Engineer: The surface our nanobody covers is a helical patch, with acidic side chains flanking hydrophobic ones, on an AgmX/PglI C-terminal domain-containing protein from Archangium.

The target sequence is: VPPAAEPPSSIEEGEEPMPELPPGTWDPEEVRVALRAVQPLVRECLVDAALRHPGAQTVRLRFTLEARGERGGFQRPEVVESTLQDPFVLACLLDAFADTQFSAPPGKAPLTLTHPFHFRPRKDGGP

The starting nanobody is: EVQLVESGGGLVQAGGSLRLSCAASGSDFDSLFSRWYRQAPGKQRELVASITHRGSTDYVDSVKGRFTISRDNAENTLYLQMNSLKPEDTAVYYCWDRDRNEPGTDYWGQGTQVTVSS

Co-folded model of the target and the binder:
């Protein structure tokens, strides 16, 4: 069967304002690039979670953005808060961060951020 | 085109063991995470075991301690070691995989029959 167009997500994700960035070398758009880069893998973990966990959930992750050359990555991702009691999904989220690279300008000092992921099953479009 | 092919099913007496394999055929995908499901006659398909790309696992309670999921990422092959088999484990077993390189894309195998006689 040929690949179909990407279907609508089976979850609703909450909007998150850009976290308050400390003074330094990363600007908000550079952080947005990083967060967009990890979003596809994060979404796959959250869709999986929504199949087994009703209601709204929040998982808060801490991680360090680091740049090497023109590539960036997420270092030392960890769960700092979670309403989700599912160790497999939490491991999936940590793997998503560990496996993601993004474009970053060289010369950036490491930046540690904490970022929440809010989600819930979509009421009329779920699996 | 990615195809998942299960093997290793069969007829076994209660207390016996089987090892199921799921190989990706014609594949150039990387697994994001993988699962085994099973479907007994007249029942809905149910989750049996899950494994992430980096090896974290989870199991349904009824198989915990008896089944082990594992994956060879270099060979794109998923395994289910089933020990201490019981007649209630009789089912068609399906592998499932989420493609890391094409988000939103998952693949199912065609299934392999496991029959456990009392």
């Amino acid at each position: 069967v040929p690949p179909a167009a990407e279907p609508p997500s089976s979850i609703e994700e909450g909007e998150e304002p850009m976290p308050e960035l400390p003074p330094g070398t990363w600007d908000p758009e550079e952080v947005r690039v990083a967060l967009r880069a990890v979003q596809p893998l994060v979404r796959e973990c959250l869709v999986d979670a929504a199949l087994r966990h009703p209601g709204a959930q929040t998982v808060r992750l801490r991680f360090t953005l680091e740049a090497r050359g023109e590539r960036g990555g997420f270092q030392r991702p960890e769960v700092v808060e979670s309403t989700l009691q599912d160790p497999f999904v939490l491991a999936c989220l940590l793997d998503a961060f560990a496996d993601t690279q993004f474009s970053a300008p060289p010369g950036k000092a490491p930046l540690t951020l904490t970022h929440p992921f809010h989600f819930r099953p979509r009421k009329d479009g779920g699996p | 085109e990615v195809q998942l092919v299960e093997s290793g099913g069969g007829l076994v007496q209660a207390g016996g063991s089987l090892r199921l394999s799921c190989a990706a055929s014609g594949s150039d995908f990387d697994s994001l995470f993988s699962r085994w499901y099973r479907q007994a006659p007249g029942k809905q398909r149910e989750l049996v075991a899950s494994i992430t790309h980096r090896g974290s696992t989870d199991y349904v309670d009824s198989v915990k301690g008896r089944f082990t999921i594992s994956r060879d990422n270099a060979e794109n092959t998923l395994y289910l070691q089933m020990n201490s088999l019981k007649p209630e484990d009789t089912a068609v077993y399906y592998c499932w995989d989420r493609d890391r390189n094409e988000p939103g894309t998952d693949y199912w195998g065609q299934g392999t029959q496991v029959t456990v006689s009392s």

What holds them together?

Analyst: Every structure and outcome here is a computed prediction, not a measurement. Numbering runs sequentially along each chain, without an antibody scheme. The binder's Arg35, Arg54, Arg98 and Arg100 form salt bridges to the target's Glu44, Asp48 and Asp99, while its CDR2 lies against the target's Phe88 and Asp95. Each variant is compared with the incumbent, the best design so far.

Engineer: What about glutamate 102 to arginine with proline 103 to leucine, in CDR3?

Analyst: Predicted affinity is higher, and this becomes the incumbent. Pro103 touches only the target's Pro40, whereas leucine also reaches Leu41 and Glu44. Position 102 makes no lasting contact either way. Added packing is a plausible cause, though neither swap is isolated.

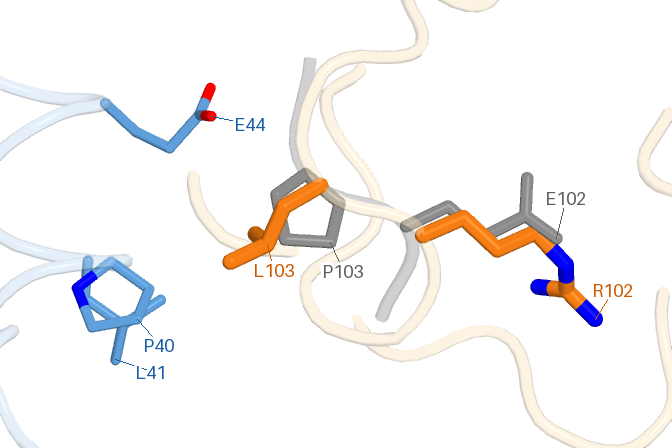
Proline 103 to leucine and glutamate 102 to arginine, with old side chains gray, new ones orange, and target Pro40, Leu41 and Glu44 blue. The close-ups each come from a single predicted structure, whose polar contacts are dashed; the text counts only contacts that most of the models share.

Engineer: In CDR2, threonine 52 to aspartate with histidine 53 to arginine?

Analyst: The modelled interface deteriorates sharply, with no reliable pose. The incumbent's Thr52 rests on the target's Phe88 and Ala91 and hydrogen-bonds to Asp95, while His53 only grazes Asp95 and Asp99. A new aspartate might repel Asp95.

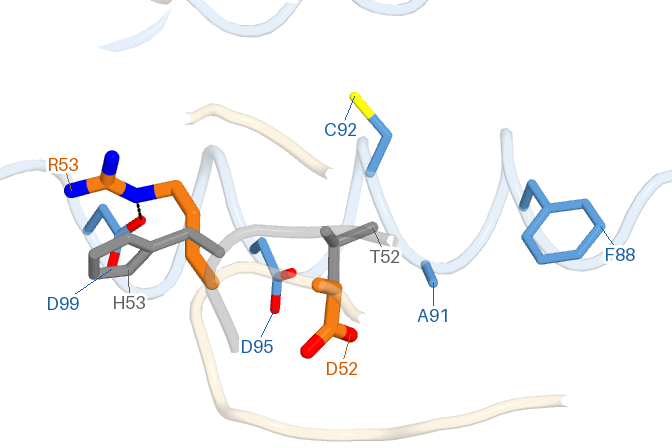
Threonine 52 to aspartate and histidine 53 to arginine, near target Phe88, Asp95 and Asp99.

Engineer: Threonine 52 to tyrosine with serine 56 to tyrosine?

Analyst: This is expected to be a much weaker binder, and its placement is uncertain. Ser56 skims the target's Phe88 and Ala91, where Thr52 already sits, so two rings may overcrowd that spot.

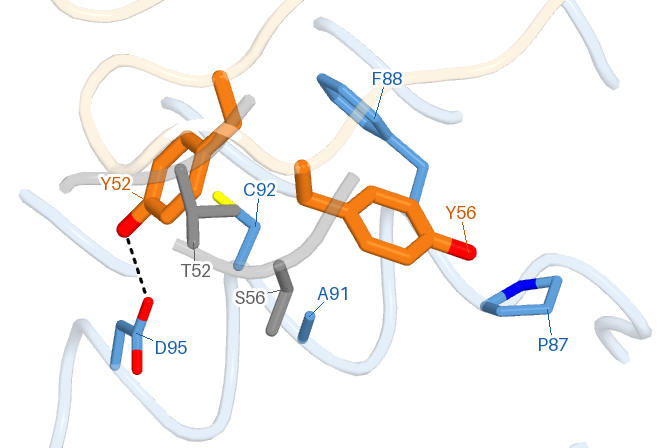
Threonine 52 and serine 56 to tyrosine, near target Phe88 and Ala91.

Engineer: Glycine 104 to serine, in CDR3?

Analyst: Predicted affinity is essentially unchanged, so glycine stays. Serine keeps the backbone hydrogen bond to the target's Glu44 and adds one from its side chain. The binder's Arg54 loses a backbone bond to Asp95, perhaps offsetting that.

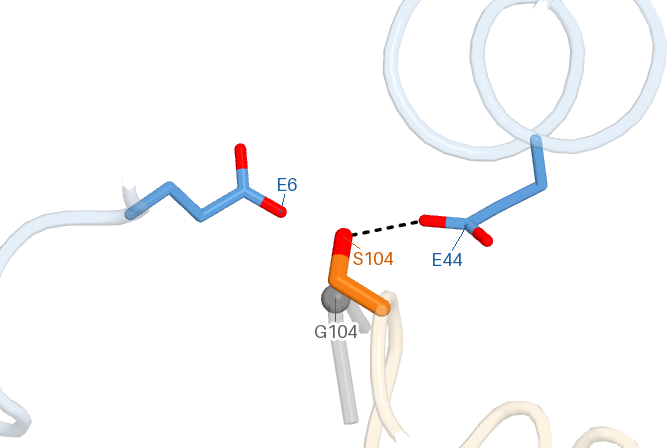
Glycine 104 to serine, near target Glu44.

Engineer: Serine 56 to aspartate with aspartate 58 to threonine, in CDR2?

Analyst: Predicted affinity is far lower. Thr58 sheds a repulsion with the target's Asp86 and adds Pro87 to its Phe88 contact, but Asp56 brings a new clash of charges with Asp95. The binder shifts, and its Phe33 and Thr52 leave Phe88 as its Leu47 arrives there.

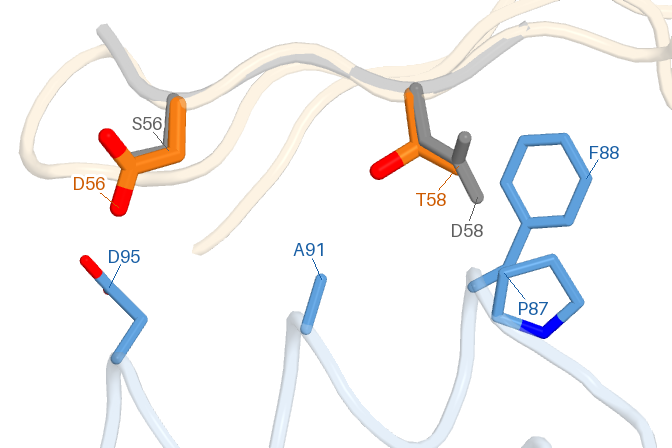
Serine 56 to aspartate and aspartate 58 to threonine, with the old binder laid onto the new pose near target Pro87, Phe88 and Asp95.

Engineer: Threonine 52 to asparagine with threonine 57 to alanine?

Analyst: The modelled interface deteriorates badly, leaving no trustworthy arrangement. Thr57 has no regular partner on the target. Asparagine may fit against the target's Phe88 and Ala91 less well than Thr52, although an effect on loop shape is also possible.

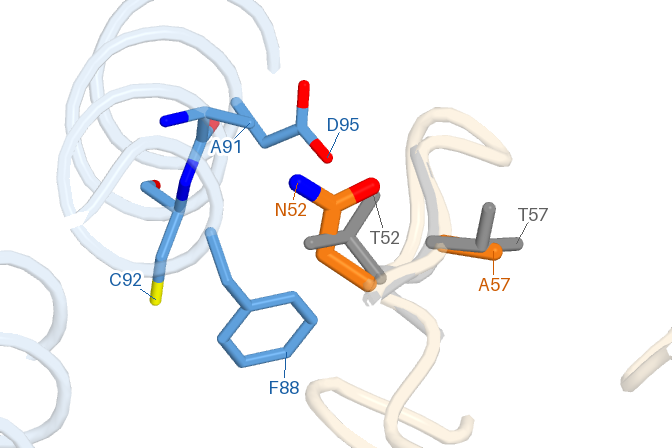
Threonine 52 to asparagine and threonine 57 to alanine, overlaid on the earlier pose near target Phe88, Ala91 and Asp95.

Engineer: Arginine 54 to lysine in CDR2, with aspartate 106 to leucine in CDR3?

Analyst: A far weaker binder is expected, with no dependable pose. Arg54 packs against and hydrogen-bonds to the target's Asp95 and Ala98, and pairs with Asp99. Lysine keeps the charge, and Asp106 has no stable target contact, so the contacts don't settle the cause.

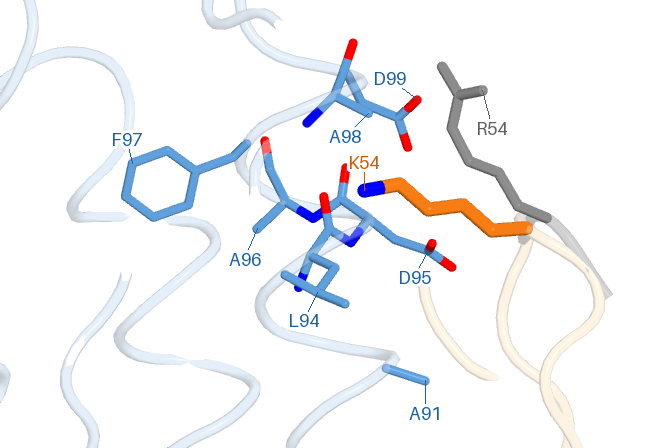
Arginine 54 to lysine, overlaid on the earlier pose near target Asp95, Ala98 and Asp99.

Engineer: Arginine 35 to asparagine in CDR1, with arginine 54 to histidine?

Analyst: Predicted affinity is much lower, and the binder finds no clear position. The incumbent's Arg35 bridges to the target's Asp48, despite lying near the target's Arg52. Giving up positive charge opposite both Asp48 and Asp99 is probably costly.

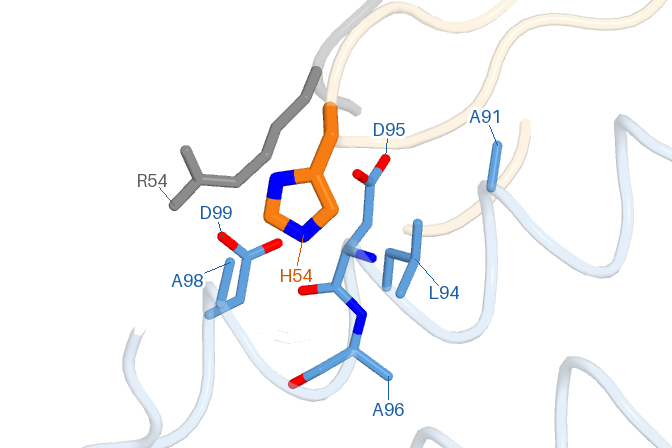
Arginine 54 to histidine, overlaid on the earlier pose near target Asp95 and Asp99.

Engineer: Leucine 32 to glycine with arginine 35 to isoleucine, both in CDR1?

Analyst: The modelled interface deteriorates severely, and the docking is uncertain. Glycine has no side chain to replace Leu32 against the target's Leu41 and Glu44, and isoleucine cannot form a salt bridge with Asp48. Either loss could matter.

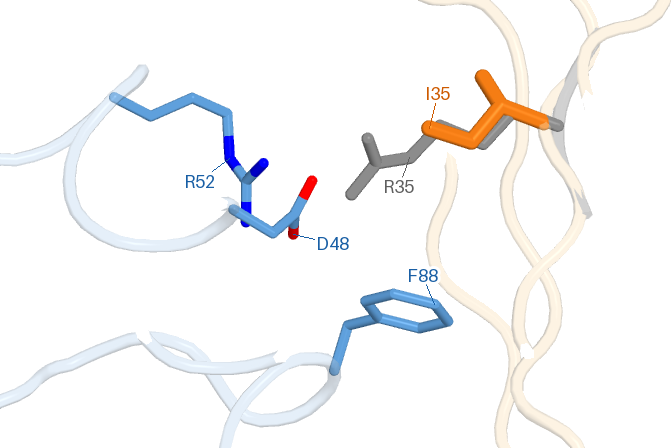
Arginine 35 to isoleucine, overlaid on the earlier pose near target Asp48 and Arg52.

Engineer: Arginine 35 to isoleucine with arginine 54 to tyrosine?

Analyst: It is expected to bind far more weakly, again without a credible pose. Both replacements are neutral, which suggests that bulk cannot stand in for charge opposite the target's Asp48 and Asp99.

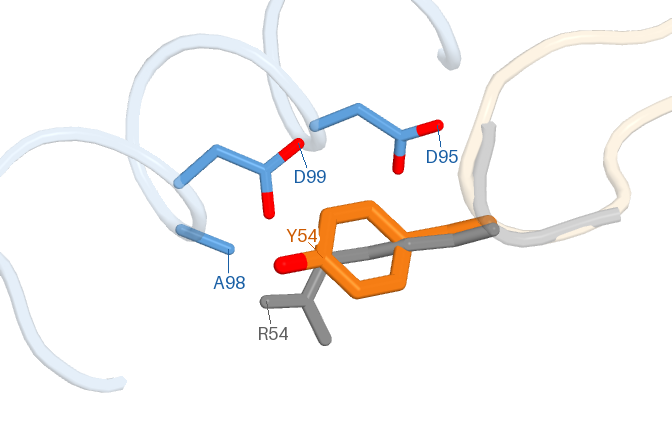
Arginine 54 to tyrosine, overlaid on the earlier pose near target Asp95, Ala98 and Asp99.

Engineer: Threonine 52 to tyrosine with aspartate 58 to alanine?

Analyst: The modelled interface improves, giving a new incumbent. Tyr52 lies across the target's Ala91, Cys92 and Asp95 and hydrogen-bonds to the Phe88 backbone. Ala58 removes the repulsion with Asp86 and sits on Pro87 and Phe88.

The binder's Leu47 replaces Phe33 against Phe88, and His53 gains hydrogen bonds to Asp95 and Asp99, while Arg54 loses its salt bridge. Tyr52's earlier poor showing may therefore reflect Tyr56, the retained Asp58, or both.

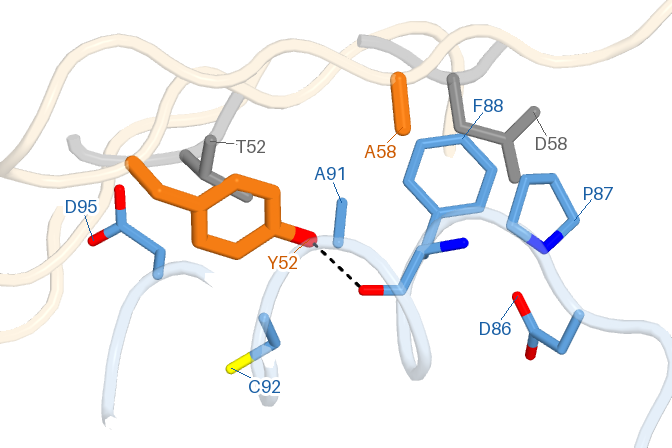
Threonine 52 to tyrosine and aspartate 58 to alanine, near target Asp86, Phe88, Ala91 and Asp95.

Engineer: Serine 50 to threonine with tyrosine 59 to alanine, in CDR2?

Analyst: Predicted affinity is much lower. Position 50 still meets the target's Phe88, and position 59 only brushes the target either way. The binder's Asp106 now approaches the like-charged Glu6 of the target, but the contacts hardly explain so large a drop.

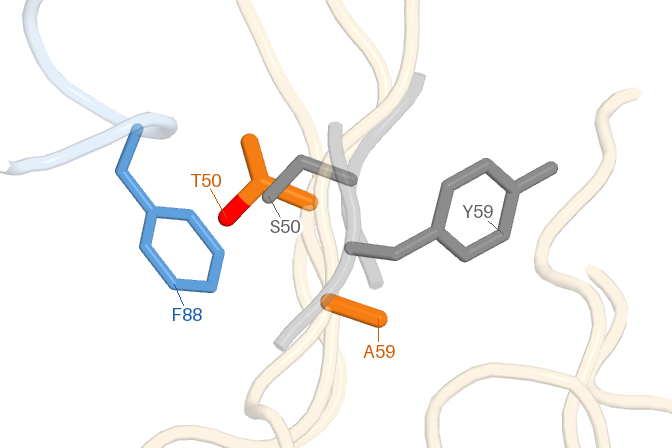
Serine 50 to threonine and tyrosine 59 to alanine, near target Phe88.

Engineer: Arginine 54 to lysine alone?

Analyst: This is expected to be a stronger binder, and it becomes the incumbent. Lysine keeps arginine's backbone bond to the target's Asp95 and its packing on Asp95, Ala98 and Asp99, so no new contact explains the gain. The earlier lysine variant may have suffered from Leu106, or from losing arginine while it still bridged to Asp99.

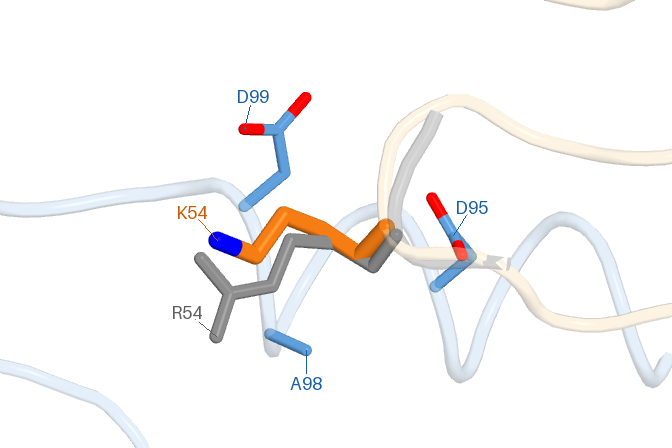
Arginine 54 to lysine, near target Asp95, Ala98 and Asp99.

Engineer: Tyrosine 52 to threonine?

Analyst: Predicted affinity is far lower, and no pose is convincing. This single swap shows that the incumbent depends on Tyr52, presumably because threonine cannot both cover the target's Cys92 and reach the Phe88 backbone.

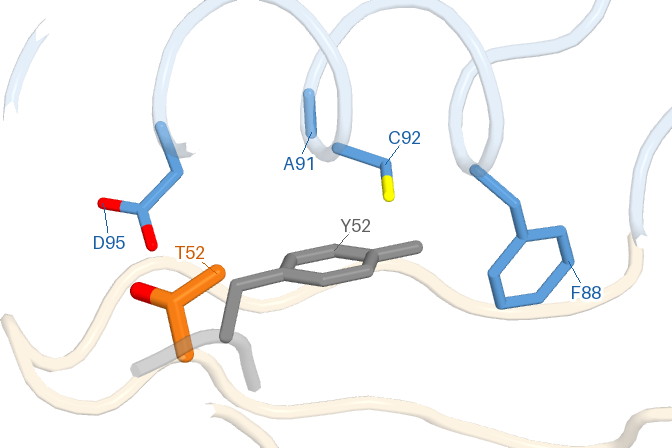
Tyrosine 52 to threonine, near target Phe88, Ala91, Cys92 and Asp95.

Engineer: Phenylalanine 33 to leucine in CDR1, with serine 56 to arginine?

Analyst: The modelled interface deteriorates. Leu33 gives up Phe33's light touch on the target's Glu44 and Cys92. Arg56 lies against Ala91, Leu94 and Asp95, but lacks the hydrogen bonds that Ser56 now makes to Asp95. The binder's Gly55 and Gly104 lose backbone bonds too. Close fit may matter more here than opposite charge.

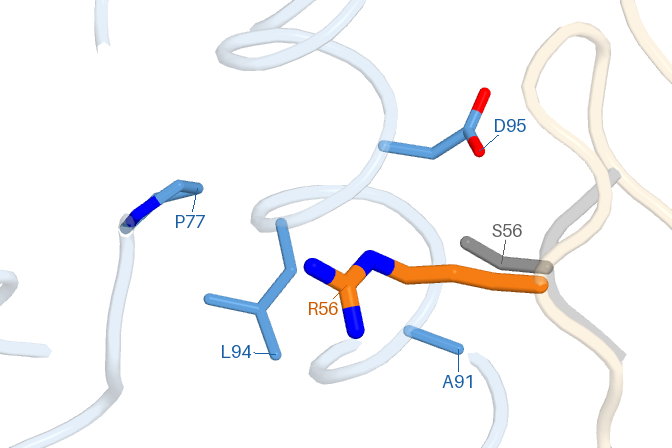
Serine 56 to arginine, near target Ala91, Leu94 and Asp95.

Engineer: Serine 50 to aspartate?

Analyst: Predicted affinity holds about level, so serine stays. Aspartate keeps the contact with the target's Phe88 but sits near the like-charged Asp48. New packing of the binder's Leu47 on the target's Arg52 may compensate.

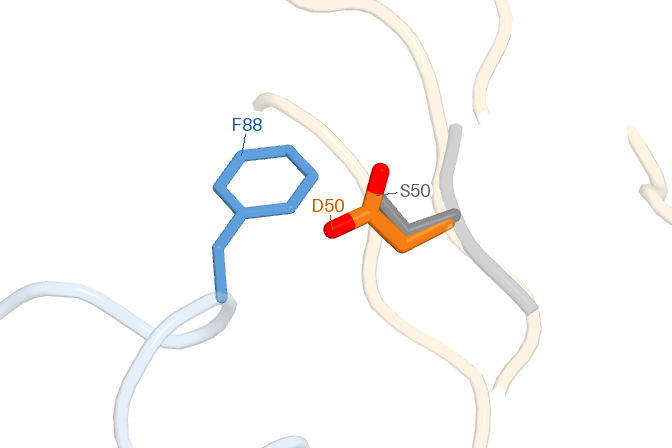
Serine 50 to aspartate, near target Phe88.

Engineer: Arginine 35 to tryptophan with tyrosine 52 to valine?

Analyst: A much weaker binder is expected. Trp35 loses the bridge to the target's Asp48 and finds no lasting replacement. Val52 keeps Ala91 and Asp95, but not Cys92 or the bond to Phe88. The pose moves, and the binder's Lys54 leaves Asp95.

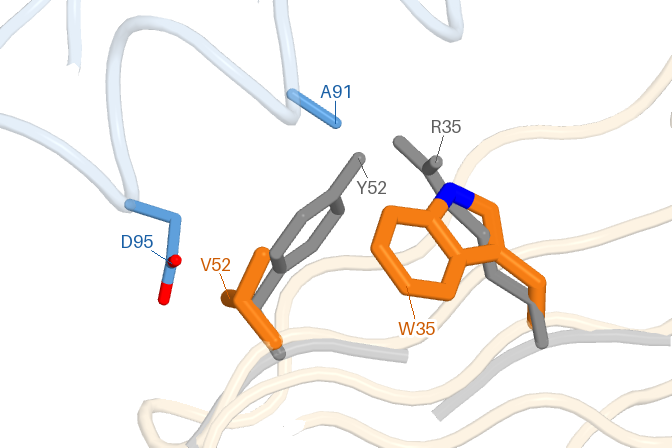
Arginine 35 to tryptophan and tyrosine 52 to valine, with the old binder laid onto the new pose near target Ala91 and Asp95.

Engineer: Which design is best overall?

Analyst: The one carrying Tyr52, Lys54, Ala58, Arg102 and Leu103. Its predicted affinity is far higher than the starting design's, and its interface is modelled with confidence.

Its sequence is: EVQLVESGGGLVQAGGSLRLSCAASGSDFDSLFSRWYRQAPGKQRELVASIYHKGSTAYVDSVKGRFTISRDNAENTLYLQMNSLKPEDTAVYYCWDRDRNRLGTDYWGQGTQVTVSS

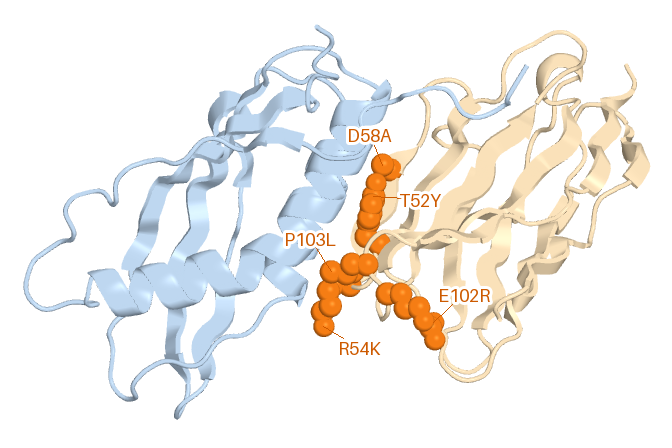
The final complex, with the target pale blue, the binder pale orange, and side chains that differ from the start as orange spheres.

Engineer: What does this target want from a binder?

Analyst: The predictions favor a CDR2 fitted closely to the target's helix from Pro87 to Asp99. That means tyrosine at binder position 52, a small neutral residue at 58 against Phe88, and lysine at 54, with residues 53 to 56 hydrogen-bonding to Asp95. Around this core, the binder's Arg35, Arg98 and Arg100 pair with Asp48, Glu44 and Asp99 respectively, while its Leu32, Leu47 and Leu103 supply packing.

They disfavor shrinking Tyr52. On the weaker evidence of paired swaps, they also argue against removing Arg35, adding bulk at 56, or placing acidic side chains beside the target's Asp95.